The target is the nucleoside triphosphatase NudI from Salmonella typhimurium: MRQRTIVCPLIQNDGCYLLCKMADNRGVFPGQWALSGGGVEPGERIEEALRREIREELGEQLILSDITPWTFRDDIRIKTYADGRQEEIYMIYLIFDCVSANRDICINDEFQDYAWVKPEELALYDLNVATRHTLALKGLL

Our starting binder is a nanobody, numbered sequentially along its chain: EVQLLESGGGEVQPGGSLRLSCAASGFTVGDNVMSWYRQAPGKQREWVSVIYADGETYYAESVKGRFTISRDNAKNTLYLQMSSLRAEDTAVYYCAKINPIKSASDTGQRLYWGQGTLVTVKP

Predicted complex (target, then binder):
């Protein structure tokens, strides 16, 4: 079973949390709302990976005023390929509490939309399972 | 047409239990994100619990460990089992179907509500 280590920023600004909508038919959680984040590359340090993923997925204009390691989780997810083939992947999520100074987002092609969401409105989003588990650990869901 | 009909409310002593039911029509409970909300007199409506289509459940901190959301897909019915009830649980309880937000510009109706059922926990 293949293993991926994921750095996952839980980003807040002014009491709202950033959610991103996954592009349809891409990745592990197509079409659902998720936290930003991505895989640690070979030879990459954890904080290096986190800042790279934020820059790549959310753009260079988002200013982070605080980044704090928070917790980790693991899970087994099913990835479905374009040809219908399925693969089990062992996922390790390294989760960071992040505070941004602004809300300037430029999503890349992994996402189709984003939103800054009040805690009481998080349940209104079609959250993927990994994001639900992270938010529940935080007491937000 | 989406319709939700709550029942099972009533008066109960502190520490008591109640089971609320929500009969649904116009959609399939098991295919949707379903939730319970409550509103105490003079307060804003607050989220209590949610069950996702995949069957995973989540709870507000104030009810965690005391309340259990469940469903019976054959009866198209949502439930809330409430135990260890306290005076602060006194409220009108609402069944809700969540219409999940699909885009940041989505202006559609998010929640479809039932009429509510009153739960009163005596002092």
């Amino acid at each position: 079973m293949r293993q991926r280590t994921i750095v996952c920023p839980l980003i807040q600004n002014d009491g709202c949390y950033l959610l991103c909508k996954m592009a349809d038919n891409r990745g592990v959680f197509p079409g659902q709302w998720a936290l930003s984040g991505g895989g640690v590359e070979p030879g990459e340090r954890i904080e290096e990976a986190l800042r790279r993923e934020i820059r790549e997925e959310l753009g260079e204009q988002l200013i982070l005023s605080d980044i704090t390691p928070w917790t980790f989780r693991d899970d087994i997810r099913i990835k479905t390929y374009a040809d219908g083939r399925q693969e089990e992947i062992y996922m390790i999520y390294l989760i960071f509490d992040c505070v941004s100074a602004n809300r300037d987002i430029c999503i890349n092609d992994e996402f189709q939309d984003y939103a800054w969401v009040k805690p009481e409105e998080l349940a209104l989003y079609d959250l993927n399972v990994a994001t639900r588990h992270t938010l529940a650990l935080k007491g937000l869901l | 047409e989406v319709q939700l009909l709550e029942s099972g409310g009533g008066e109960v002593q502190p520490g008591g239990s109640l089971r609320l039911s929500c009969a649904a029509s116009g959609f399939t409970v098991g295919d949707n994100v379903m939730s319970w909300y409550r509103q105490a007199p003079g307060k804003q409506r607050e989220w209590v619990s949610v069950i996702y289509a995949d069957g995973e459940t989540y709870y507000a901190e104030s009810v965690k460990g005391r309340f259990t959301i469940s469903r019976d897909n054959a009866k198209n019915t949502l439930y809330l089992q409430m135990s260890s009830l306290r005076a602060e649980d006194t409220a009108v309880y609402y069944c809700a179907k969540i219409n999940p937000i699909k885009s940041a510009s989505d202006t559609g109706q998010r929640l479809y509500w039932g009429q509510g059922t009153l739960v009163t926990v005596k002092p």

Every structure and binding outcome here is a computed prediction, not a measurement.

We begin with Y52E, in the binder's CDR2, where the tyrosine rests against the target's R132. Predicted binding is greatly reduced. No reliable pose emerges, so we have no new contacts to inspect. Losing the ring may be costly, as may adding an acid beside the binder's D54 and E56. The starting design remains our baseline.

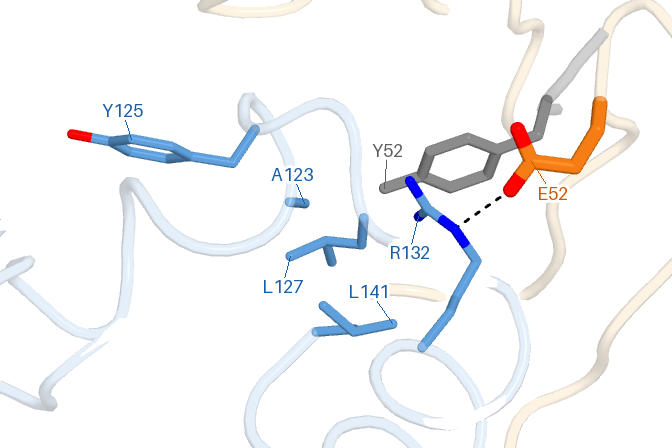
Y52E near target A123, Y125, L127, R132 and L141, with the old side chain gray, the new one orange and target residues blue. Each close-up shows one of several predicted models, with close polar atoms joined by dashes; some don't hold up in repeat predictions, and the text doesn't count them.

Next is E56V. This CDR2 glutamate forms a salt bridge with target R132 and a hydrogen bond to H133. The change is expected to hurt. Valine only grazes R132, although binder I101 gains a backbone hydrogen bond with target D126. A small nonpolar side chain probably offers too little to replace the polar contacts.

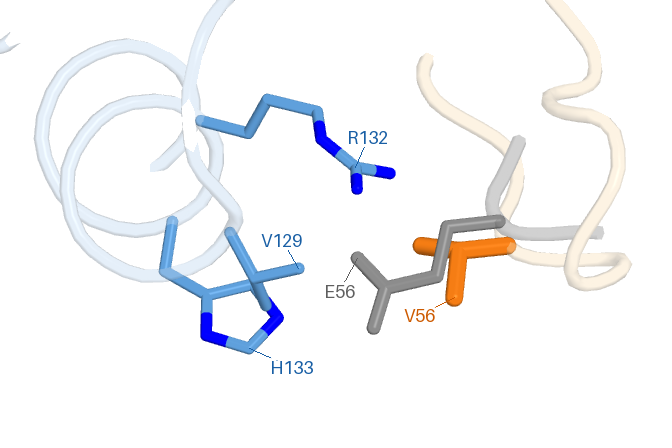
E56V beside target V129, R132 and H133.

In CDR3, P100Y replaces a proline lying against target D126. This design is predicted to bind worse. Tyrosine spreads across target L124, Y125 and D126, but binder I101 loses its backbone hydrogen bond to target W33. Perhaps proline's hold on the loop's shape matters more than the added surface.

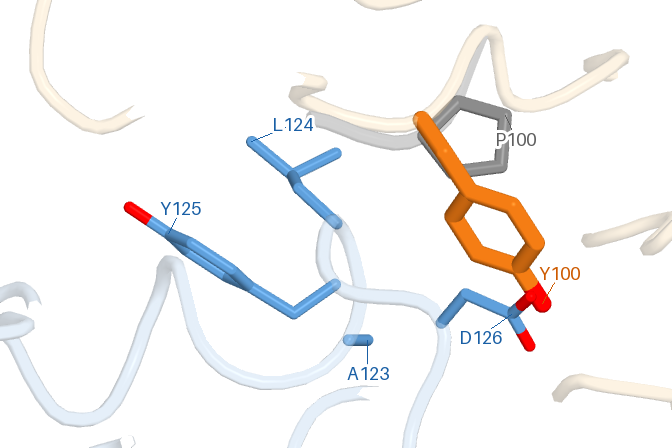
P100Y with target A123 through D126.

The next round combines E56D, T107R and R110Q. E56 engages target R132 and H133, while in CDR3, T107 has no lasting partner and R110 leans on target L124. Predicted binding is improved, and all three changes enter the baseline. Aspartate keeps the R132 salt bridge without the H133 bond, R107 finds no stable contact, and Q110 just brushes L124. These contacts do not explain the gain, and we cannot credit any single change.

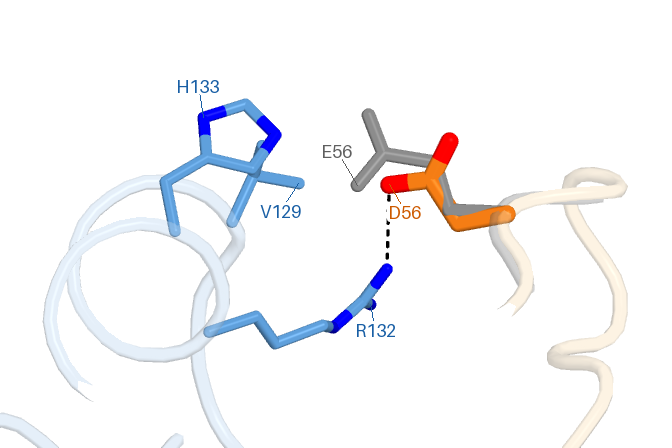
E56D facing target V129, R132 and H133.

Now take G30S in CDR1, with N99V and A104P in CDR3. Only A104 has a steady contact, a backbone hydrogen bond to target D113. Together, the changes are expected to hurt. S30 stays unengaged, V99 skims target L124, and P104 trades the D113 bond for contact with target W33. New hydrogen bonds appear at binder D56, I101 and K102. Proline's constrained backbone may suit this spot poorly, but its effect is not isolated.

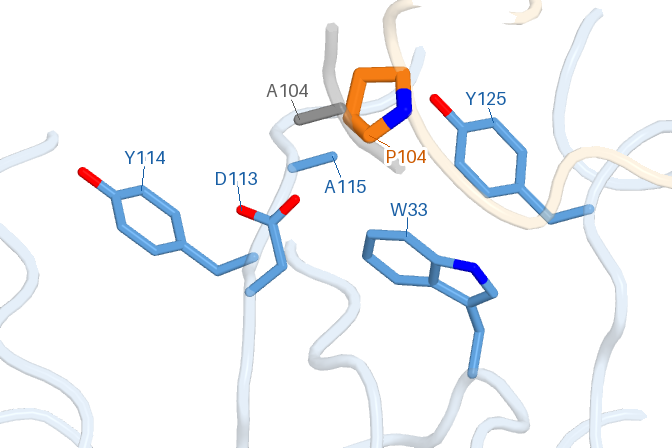
A104P among target W33, D113, Y114, A115 and Y125.

G30S returns, this time with K102Q and L111A in CDR3. G30 has no regular partner, the backbone of K102 bonds to target K21, and L111 sits against target L124. Predicted binding is reduced. S30 again contributes no contact, Q102 adds a hydrogen bond to K21, and A111 lets go of L124. That lost hydrophobic contact is a plausible cause, though the other changes may contribute.

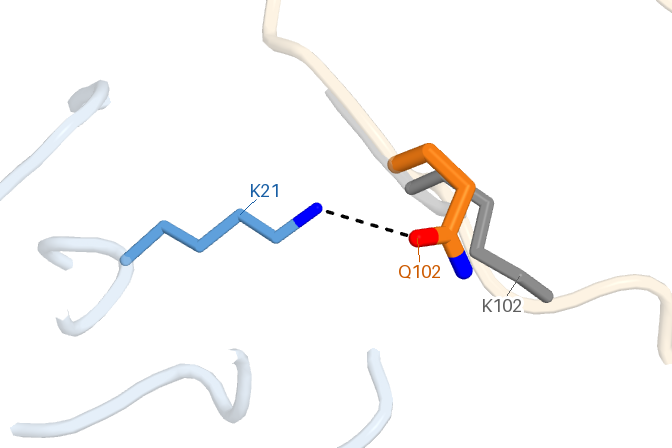
K102Q next to target K21.

A104H, on its own, revisits the alanine whose backbone bonds to target D113. The variant is predicted to bind worse. Histidine keeps that bond, adds another and presses against D113, but binder I101 loses touch with target L124. The bulkier residue may shift the loop, gaining locally at a cost elsewhere.

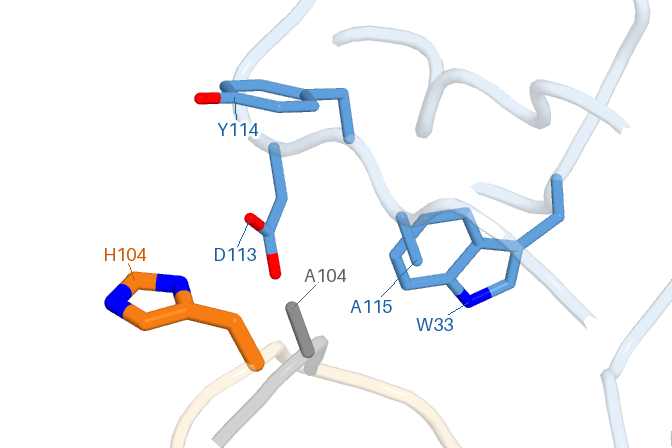
A104H with target W33, D113, Y114 and A115.

Over in CDR1, V33I lengthens a valine that makes no consistent contact with the target. This is expected to help, and it joins the baseline. Isoleucine reaches target D126, and binder Y52 gains a hydrogen bond to the backbone of target Y125. The extra carbon probably fills a small gap.

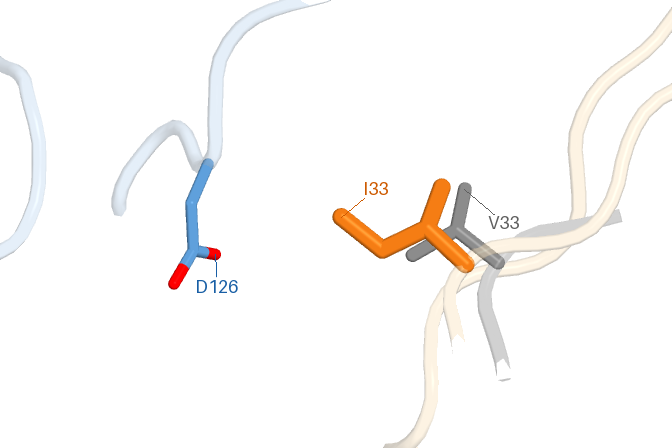
V33I beside target D126.

Then comes A104S, where the alanine bonds to target D113 through its backbone and touches A115. Predicted binding is essentially unchanged, so alanine stays. Serine adds a hydrogen bond to D113 but gives up A115. With histidine in mind, this suggests that small residues fit here and extra bonding to D113 buys little.

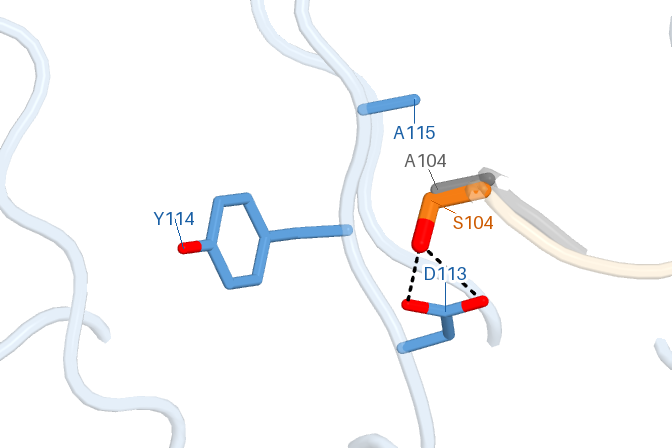
A104S near target D113, Y114 and A115.

Another round brings I33V, Y52F and D56E together. I33 touches target D126, Y52 bonds to the backbone of target Y125 and lies against R132, and D56 pairs with that arginine. The design is predicted to bind about as well, and the baseline stands. V33 only brushes target A123, F52 keeps R132 but loses the hydrogen bond, and E56 holds the salt bridge while adding a bond to H133. Gains and losses may cancel. Set against Y52E, this hints that the ring matters more than its hydroxyl.

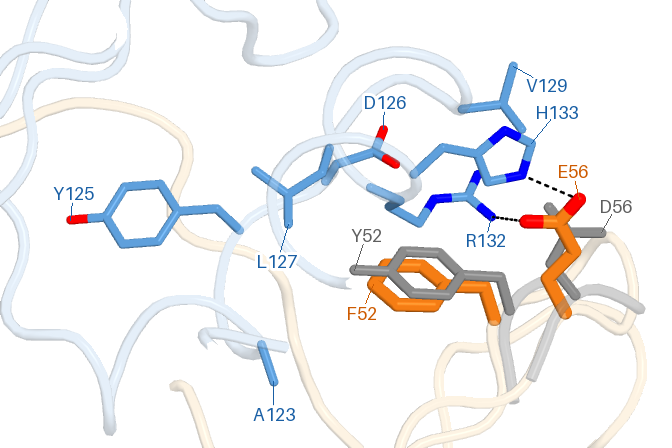
Y52F and D56E, with target residues including Y125, R132 and H133.

Back in CDR3, I98M alters a residue resting on target L124. Predicted binding is improved, and we carry methionine forward. It spans target L124, Y125 and D126, presumably because its flexible, unbranched chain can follow that surface. Binder Y52 gains a hydrogen bond to the backbone of target L127, and D56 gains one to H133, although binder I101 loses its backbone bond with L124.

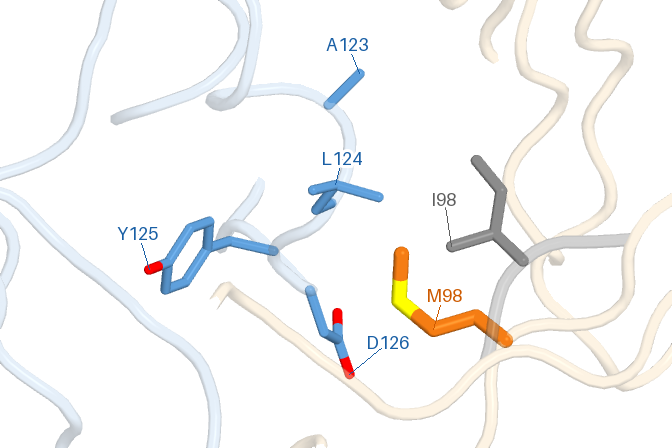
I98M along target A123 through D126.

We now see D56E alone, with the aspartate engaging both R132 and H133 on the target. It makes no appreciable difference to predicted binding, so aspartate remains. Glutamate preserves both interactions and also leans on H133. Either length of acid seems to fit.

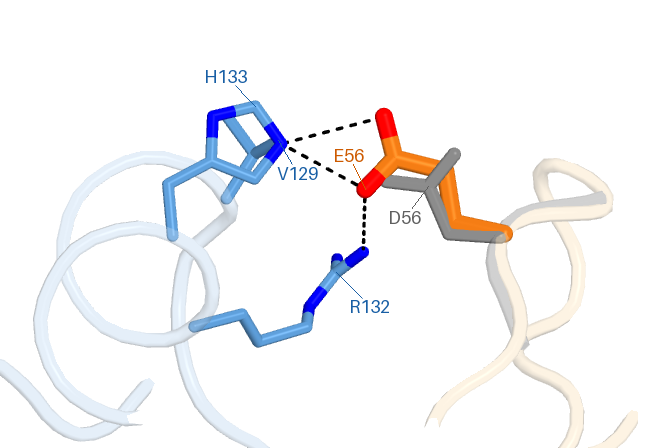
D56E with target V129, R132 and H133.

D56F puts an aromatic ring in place of that same aspartate, the partner of target R132 and H133. Predicted binding again holds roughly level, leaving the baseline as it is. Phenylalanine gives up both polar interactions and settles against target V129 and H133, while binder Y58 gains a hydrogen bond to H133. A broad ring may compensate where valine could not, though valine was tried on an earlier baseline.

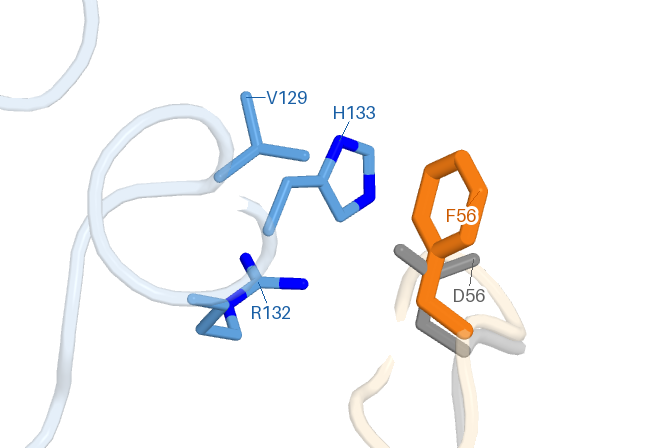
D56F beside target V129, R132 and H133.

G108P replaces a CDR3 glycine whose backbone bonds to target Y125. The change is expected to hurt. Proline touches target L124, but the Y125 bond disappears, as do binder M98's contact with Y125 and D56's bond to H133. Binder I101 regains its backbone bond with L124, apparently not enough to compensate. The loop probably needs a backbone shape that proline cannot adopt.

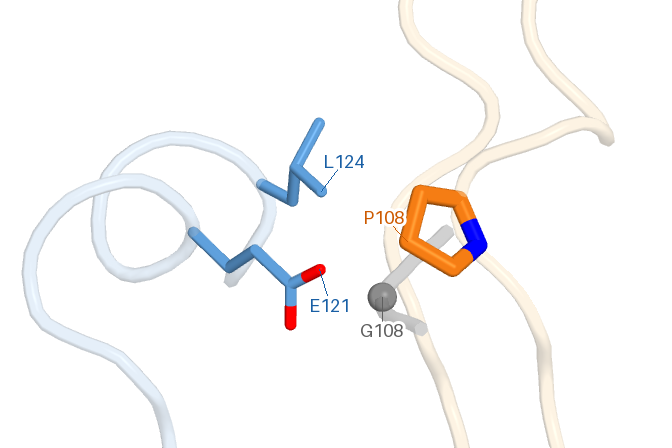
G108P near target E121 and L124, with the old binder laid onto the new pose.

The best design therefore carries V33I, E56D, I98M, T107R and R110Q. It has a confidently modelled interface and is predicted to bind far better than the start: EVQLLESGGGEVQPGGSLRLSCAASGFTVGDNIMSWYRQAPGKQREWVSVIYADGDTYYAESVKGRFTISRDNAKNTLYLQMSSLRAEDTAVYYCAKMNPIKSASDRGQQLYWGQGTLVTVKP

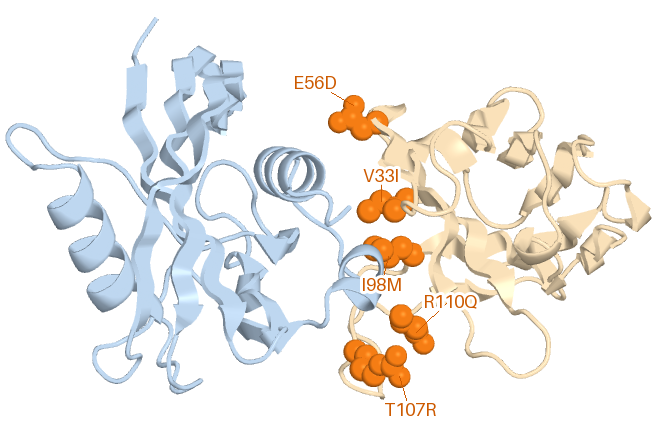
The final complex, with the target pale blue, the binder pale orange and side chains that differ from the start as orange spheres.

So what does NudI want? The predictions favor covering its L124 to D126 stretch with hydrophobic side chains: methionine at binder position 98, isoleucine at 33 and probably leucine at 111. In the final model, binder G108 and Q109 hydrogen-bond to this stretch, while K102 and R107 form salt bridges with target D113 and E121, though neither charge was tested alone. Binder Y37, W47 and Y58, never varied, add aromatic contacts.

Around target R132, the predictions favor an aromatic residue at binder position 52, with the untested D54 supplying a salt bridge. Position 56 accepts either acid or phenylalanine. They disfavor glutamate at 52, valine at 56, tyrosine at 100, histidine at 104 and proline at 108. In CDR3 especially, a new contact is not expected to help merely by being there, so check what the rest of the loop gives up.